A lysine in a surface loop, with a glutamate next to it, marked the site studied on the target, an AsnC family transcriptional regulator from Acidianus. The binder was an antibody Fv, numbered sequentially along each chain. Nothing here was measured: every structure and outcome came from computation.

Target sequence: MNLNESSGKPVSAIVLVNTDAGGEEEVYNRLREMKEVSQVFIVYGVYDVVAVVEASDMETLRNFISSSIRKIPKVRSTLTMIIMESKLQEKA

Starting design: VH: EVKLLESGGGLVQPGGSQKLSCAASGFTISEAYMSWVRQAPGKGLEWIGEIKAGSGETNYTPSLKDKFIISRDNAKNTLYLQMSKVRSEDTALYYCARYRQRAILYWGQGTTLTVSS VL: DIVMTQAAFSNPVTLGTSASISCRSSKSLKGTFGQDQLYWYLQKPGQSPQLLIYQATNRHSGVPDRFSSSGSGTDFTLRISRVEAEDVGVYYCAQNLFTPMTFGGGTKLEIK

This is the structural model for those sequences.
């Protein structure tokens, strides 16, 4: 799909990551160095690591998830949620 | 300590080819986003392209895409810039660079390519 | 490609006074979560560039607090209070929200 016609704003996603047992910190450390990763968290629950990712366009975002995140050692699976709209909370 | 050392510059004739090297130490090159940035004499900084951690996917400034190839040799912990069909406007200081997130944080000293007959 | 615009020279300043350097991008640099992906670099004479400011407003480790940066979206300003002789050089803004990464043309800081 050609996204050249879109708003000209960046595209972003939340990627939920399951890791091998004990692999959370290694996956976290690899993700935090990546340009497309704006935030990364180790979490408790069904998933082990959460990454907030941002790219220039949808094709770049999709390739990053499939080629860069899913191929990190100790990543078992991912679930991707594309962000359609966001609003900033008021700061103090 | 992160260090980047470029080499392979020098004099090249127009239309020729050249391969620049950047020896990295203090980190594993395949785990970092890396870039080449050049600076023509008396001019500003020009981003050439990047190579991603892990996947090794590359991106280039569109006008330079067919002239430059960024690659790495993980066993030698070395980044490369292959240049073809060089012209006088390619005369510049070429920096090897490593990102932290979206910033270029580490820069080498650069290696000079001079294109003249 | 995103065009980053800077004046080539700042107004000359007296040591100990303030200087301001402006940068404008052709497109908003604000990311989805409110962080502007605008970066400031200093290239001192004969040296490689060094990072001063990341994400528009944050000083890189070891950068003196007399450097500050403000702005959002498309317009950004680097301010240097109490200018010192070692601040001489060329200041570049850069964006890396969109690929390709692009630099401004650089602003040379001059001392009277």
């Amino acid at each position: 799909m050609n996204l050249n016609e879109s708003s000209g704003k960046p595209v972003s996603a939340i990627v939920l990551v399951n890791t091998d047992a004990g692999g959370e910190e290694e996956v976290y450390n690899r993700l935090r160095e990546m340009k497309e990763v704006s935030q990364v968290f180790i979490v408790y629950g069904v998933y082990d690591v959460v990454a907030v990712v941002e790219a220039s366009d949808m094709e770049t975002l999709r390739n990053f998830i499939s080629s860069s995140i899913r191929k990190i050692p100790k990543v078992r699976s991912t679930l991707t949620m594309i962000i359609m709209e966001s609003k900033l909370q008021e700061k103090a | 300590e992160v260090k980047l050392l470029e080499s392979g510059g020098g004099l090249v004739q127009p239309g020729g080819s050249q391969k620049l090297s950047c020896a990295a130490s203090g980190f594993t090159i395949s785990e970092a986003y890396m870039s080449w940035v050049r600076q023509a004499p008396g001019k500003g900084l020009e981003w050439i392209g990047e190579i991603k951690a892990g996947s090794g996917e590359t991106n280039y400034t569109p006008s330079l895409k067919d002239k430059f190839i960024i690659s790495r040799d993980n066993a030698k912990n070395t980044l490369y810039l292959q240049m073809s069909k060089v012209r006088s406007e390619d005369t510049a200081l070429y920096y090897c660079a490593r990102y932290r997130q979206r910033a270029i944080l580490y820069w080498g000293q650069g290696t000079t390519l001079t294109v003249s007959s | 490609d995103i065009v980053m615009t800077q004046a080539a020279f700042s107004n000359p300043v007296t040591l100990g006074t303030s200087a301001s350097i402006s940068c404008r991008s052709s497109k908003s640099l604000k990311g989805t979560f409110g962080q502007d992906q605008l970066y400031w670099y200093l290239q001192k004479p004969g040296q490689s560039p060094q990072l001063l400011i990341y994400q528009a407003t944050n000083r890189h480790s070891g950068v003196p607090d007399r450097f500050s940066s403000s702005g959002s979206g498309t317009d950004f300003t680097l301010r240097i209070s109490r200018v010192e002789a070692e601040d001489v050089g060329v200041y570049y803004c850069a964006q890396n929200l969109f690929t390709p990464m692009t630099f401004g043309g650089g602003t040379k800081l001059e001392i009277k």

In the starting model, heavy E50 and K52 formed salt bridges with that pair, target K35 and E36. The heavy chain also reached the neighboring helices, while the light chain lay against the target's N-terminal loop and strands. Each step was made on the incumbent, the best design up to that point, and compared with it.

In step 1, light L97R was predicted to impair binding severely. The leucine, in CDR-L3, had packed against target P10 and hydrogen-bonded through its backbone to target S56. The variant could not be placed with confidence. A long, charged side chain was probably a poor partner for the nonpolar proline ring.

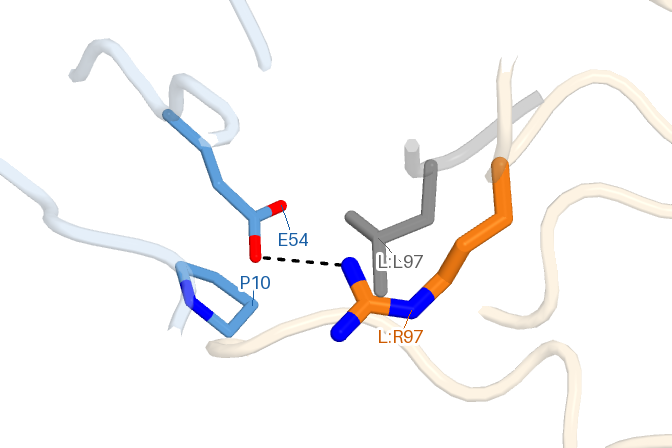
Light L97R near target P10 and E54, with the old side chain in gray, the new one in orange and target residues in blue. These views use one predicted model apiece and draw its polar contacts as dashes; a bond that most other predictions lack is treated as absent in the text.

Step 2, light F33D, was computed to be highly unfavorable. This CDR-L1 phenylalanine had rested on target V52 and I83, and the variant yielded no reliable binding geometry. Aspartate is short and costly to strip of water, which plausibly made it unsuitable for covering a hydrophobic patch.

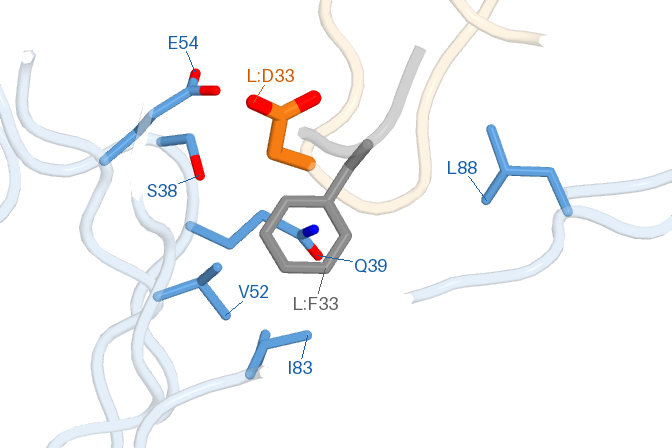
Light F33D with target V52, I83 and surrounding residues.

Heavy S55D, in step 3, was predicted to be deleterious. The CDR-H2 serine had lain against S67 on a target helix, whereas the model was unsure where the aspartate variant sat. The added size or charge may have been hard to accommodate so close to the helix.

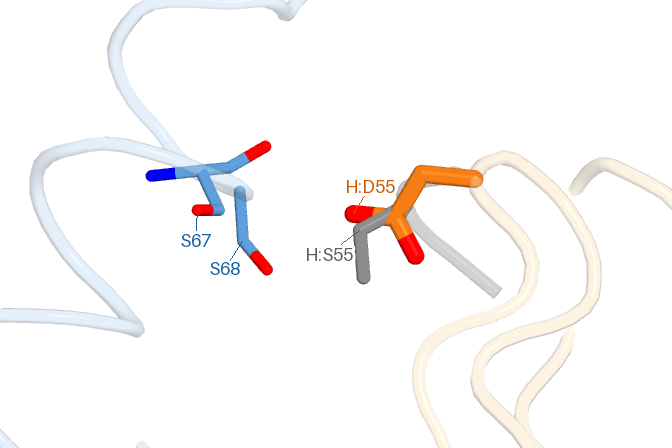
Heavy S55D, overlaid on the earlier design's pose, with target S67 and S68.

Step 4 introduced light T32Y, and the variant was far less likely to bind, by the model. The threonine, in CDR-L1, had hydrogen-bonded to target S12 and E54, with backbone bonds to target E54 and S86. No dependable pose emerged with tyrosine, whose hydroxyl, at the end of a large ring, presumably could not serve the same close partners.

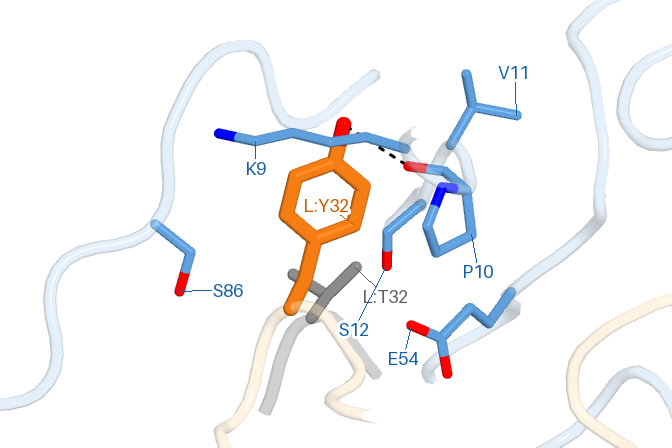
Light T32Y with target S12, E54, S86 and nearby residues.

With light T32L in step 5, the design was predicted to bind much more weakly. Its position on the target was again uncertain. Leucine is smaller than tyrosine, but its side chain cannot hydrogen-bond to target S12 or E54, suggesting that polarity mattered here as well as size. The starting design remained the incumbent.

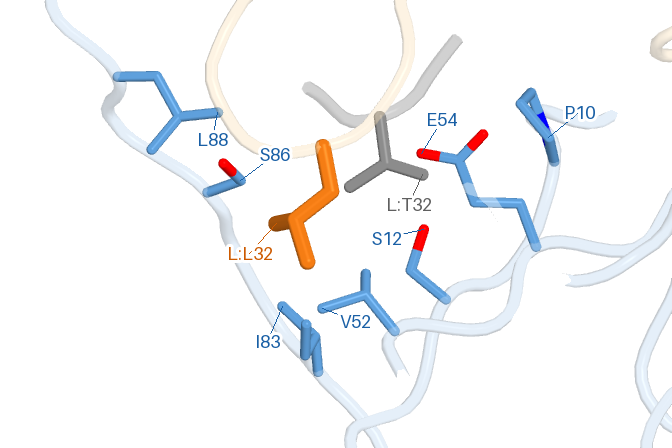
Light T32L among target residues including P10, S12 and E54.

Step 6 combined heavy R100H with light T99D and was predicted to improve binding. In CDR-L3, the aspartate kept the threonine's backbone hydrogen bond to target S56, packed against that serine and added a salt bridge to target K35. In CDR-H3, the arginine had packed and formed a salt bridge with target E33, which the histidine only grazed; heavy R98 also lost its bridge to that glutamate. The new charge pair at K35 may have outweighed these losses, but neither edit was tested alone. Both were carried forward.

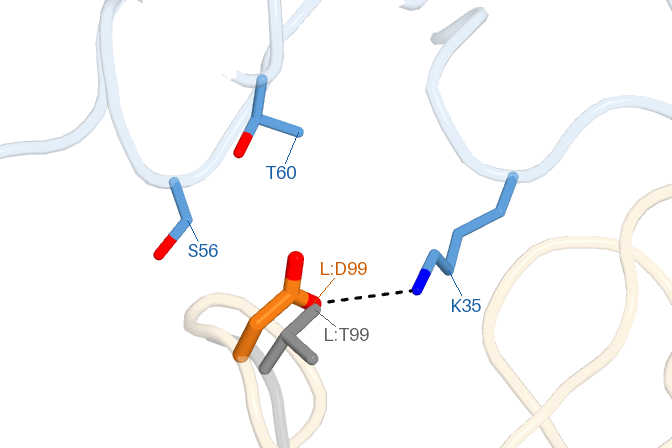
Light T99D with target K35, S56 and T60.

The pairing of light T32W and light F33Q in step 7 was predicted to be strongly deleterious. Tryptophan spread over target V11, S12, E54, I83, E85 and S86 and kept the backbone bond to E54, but lacked the threonine's side-chain hydrogen bonds. Glutamine bonded to target Q39 in place of the phenylalanine's packing on target S12, S38, V52 and I83. CDR-L3 also loosened, with light F98 losing target P10 and light D99 losing target S56. Broader contact at one position evidently did not offset these losses, although the effects of the two edits could not be separated.

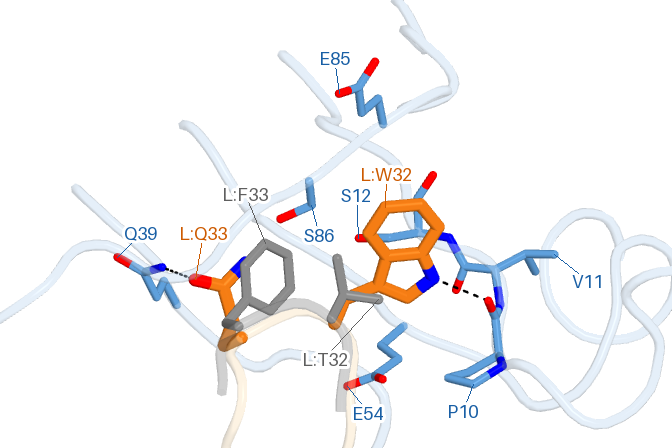
Light T32W and F33Q with target residues including S12, Q39, E54 and S86.

In step 8, light F98Q was computed to be very unfavorable. The CDR-L3 phenylalanine had packed against target K9 and P10, and the glutamine variant had no well-defined placement. Aromatic rings pack well against proline and the aliphatic part of lysine, a role that a flexible amide probably could not fill.

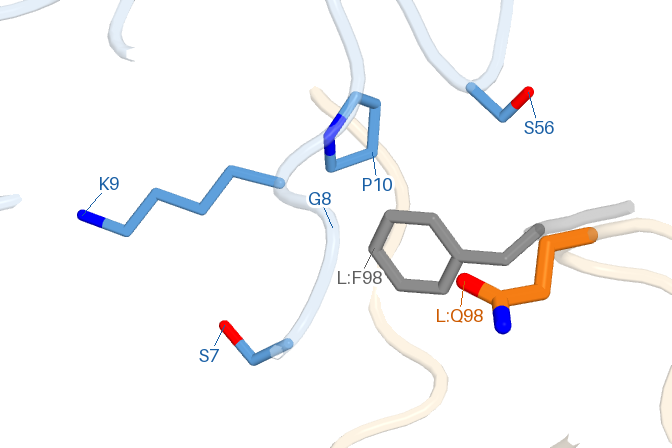
Light F98Q beside target K9, P10 and their neighbors.

Light F98S, in step 9, was predicted to impair binding greatly. This variant also lacked a credible pose, and serine offered little surface to lay against target K9 and P10. That both a longer and a shorter polar side chain fared poorly pointed to the lost ring as the cause.

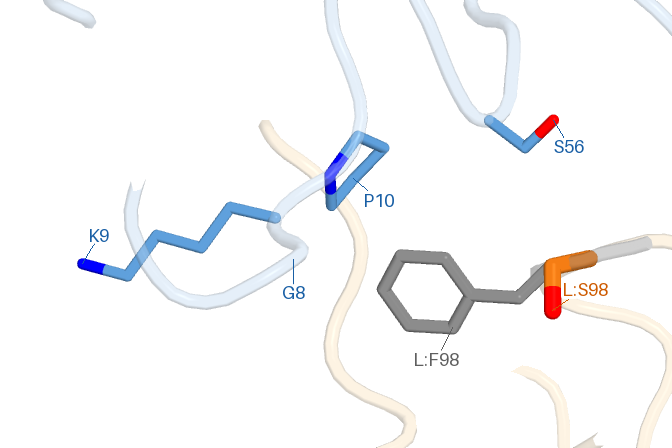
Light F98S with target G8, K9, P10 and S56.

Step 10 made heavy K52G, giving a design predicted to bind far more weakly. The CDR-H2 lysine had formed a salt bridge with target E36, while glycine made no lasting contact. Light D99 also traded its backbone bond to target S56 for another hydrogen bond to the same residue. The missing charge pair was the likeliest cause, perhaps compounded by a more flexible loop.

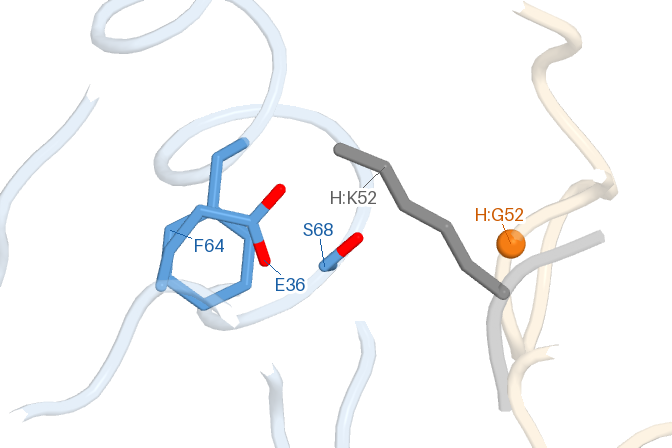
Heavy K52G with target E36, F64 and S68.

Heavy R102F, the edit in step 11, left the antibody much less likely to bind, by the model. The CDR-H3 arginine had packed on target K35 and hydrogen-bonded to the backbone of target K35 and E54. The phenylalanine variant could not be positioned reliably. Its ring has no hydrogen-bond donors and would presumably have left those backbone groups without a partner.

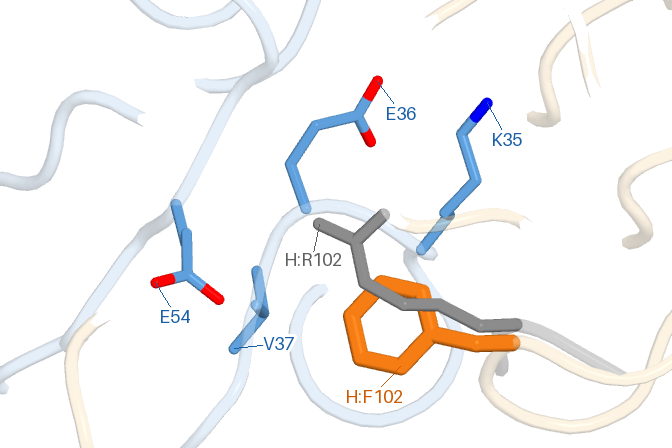
Heavy R102F, overlaid on the earlier design's pose, with target K35, E36, V37 and E54.

In step 12, heavy Y33W was predicted to be severely deleterious. The CDR-H1 tyrosine had lain along target M34, K35 and E36 and hydrogen-bonded to E36. With tryptophan, the model settled on no clear arrangement. Aromatic character alone seemed insufficient, since the indole is wider and lacks the hydroxyl. The step 6 design stayed the incumbent.

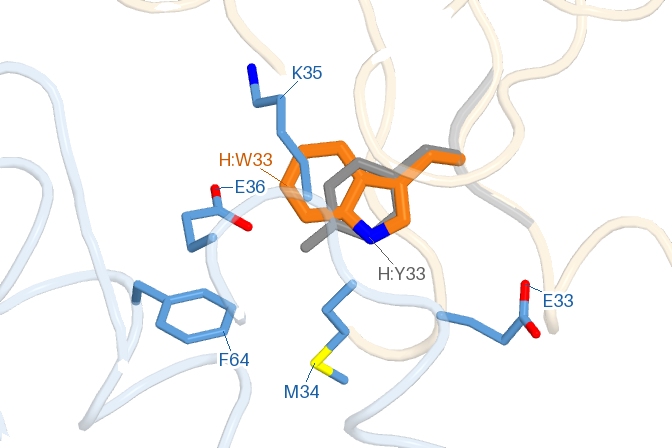
Heavy Y33W, overlaid on the earlier design's pose, with target M34, K35, E36 and nearby residues.

Step 13 tested heavy G54F, which was predicted to improve binding greatly. The CDR-H2 glycine had made no persistent contact. Phenylalanine packed against target R30, M34, K71, I72 and P73, and heavy Q101 gained packing on target E33. Methionine, isoleucine and proline, together with the aliphatic stems of arginine and lysine, offer a largely nonpolar surface, and covering it without giving up an existing contact probably explained the gain. The edit was carried forward.

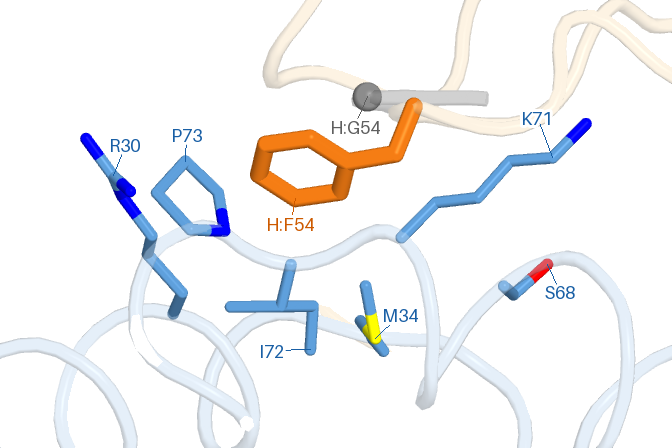
Heavy G54F with target residues including R30, M34, K71, I72 and P73.

Light T32N, in step 14, was computed to be favorable. In the incumbent, the threonine had packed on target S12 and bonded to target E54 through both side chain and backbone. Asparagine kept the bonds to E54, hydrogen-bonded to S12 and to the backbone of target P10, and packed on that proline. Set beside the tyrosine, leucine and tryptophan variants, this suggested a position suited to a compact side chain that can make several hydrogen bonds. The variant became the incumbent.

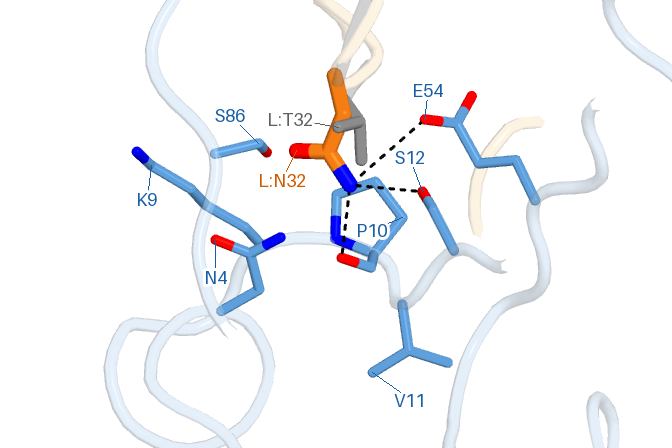
Light T32N with target P10, S12, E54 and surrounding residues.

In step 15, heavy S55T was predicted to impair binding severely. The serine had by then packed on target S67 and S68 and hydrogen-bonded to S68; threonine retained only the packing on S67. Heavy F54 also lost contact with target R30 and P73, and heavy E31 lost its salt bridge to R30. The extra methyl group may have displaced the loop, and the earlier aspartate result was likewise consistent with a tight space. The edit was not kept.

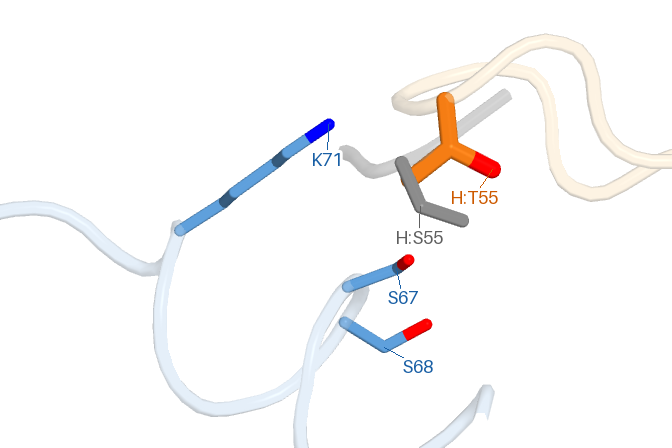
Heavy S55T with target S67, S68 and K71.

The best design overall came from step 14 and carried heavy G54F and R100H with light T32N and T99D. It had a confidently modelled interface, in which heavy H100 now hydrogen-bonded to target E33, and was predicted to bind far more tightly than the starting design.

Final design: VH: EVKLLESGGGLVQPGGSQKLSCAASGFTISEAYMSWVRQAPGKGLEWIGEIKAFSGETNYTPSLKDKFIISRDNAKNTLYLQMSKVRSEDTALYYCARYHQRAILYWGQGTTLTVSS VL: DIVMTQAAFSNPVTLGTSASISCRSSKSLKGNFGQDQLYWYLQKPGQSPQLLIYQATNRHSGVPDRFSSSGSGTDFTLRISRVEAEDVGVYYCAQNLFDPMTFGGGTKLEIK

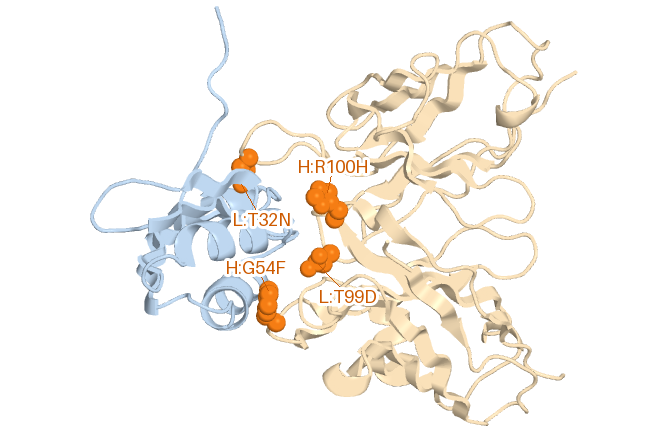
The whole final complex, with the target in pale blue, the binder in pale orange and side chains that differ from the start as orange spheres.

Taken together, the predictions favored a binder that matched the charges and backbone of the target loop at K35 and E36. That meant lysine at heavy 52, tyrosine at heavy 33 and arginine at heavy 102. Heavy E50 and light D99 supplied acidic partners for K35, although the former was never varied and the latter was introduced only alongside another edit. Around this polar center, the predictions favored nonpolar cover: phenylalanine at heavy 54 against target M34, I72 and P73, phenylalanine at light 33 over target V52 and I83, and leucine at light 97 with phenylalanine at light 98 on target P10. Small polar side chains were preferred at two closely fitted positions, asparagine at light 32 and serine at heavy 55. The predictions argued against polar or charged replacements on the nonpolar patches, bulky or nonpolar residues at light 32, even modest enlargement at heavy 55, and removal of the groups that bonded to target E36 and the K35 backbone.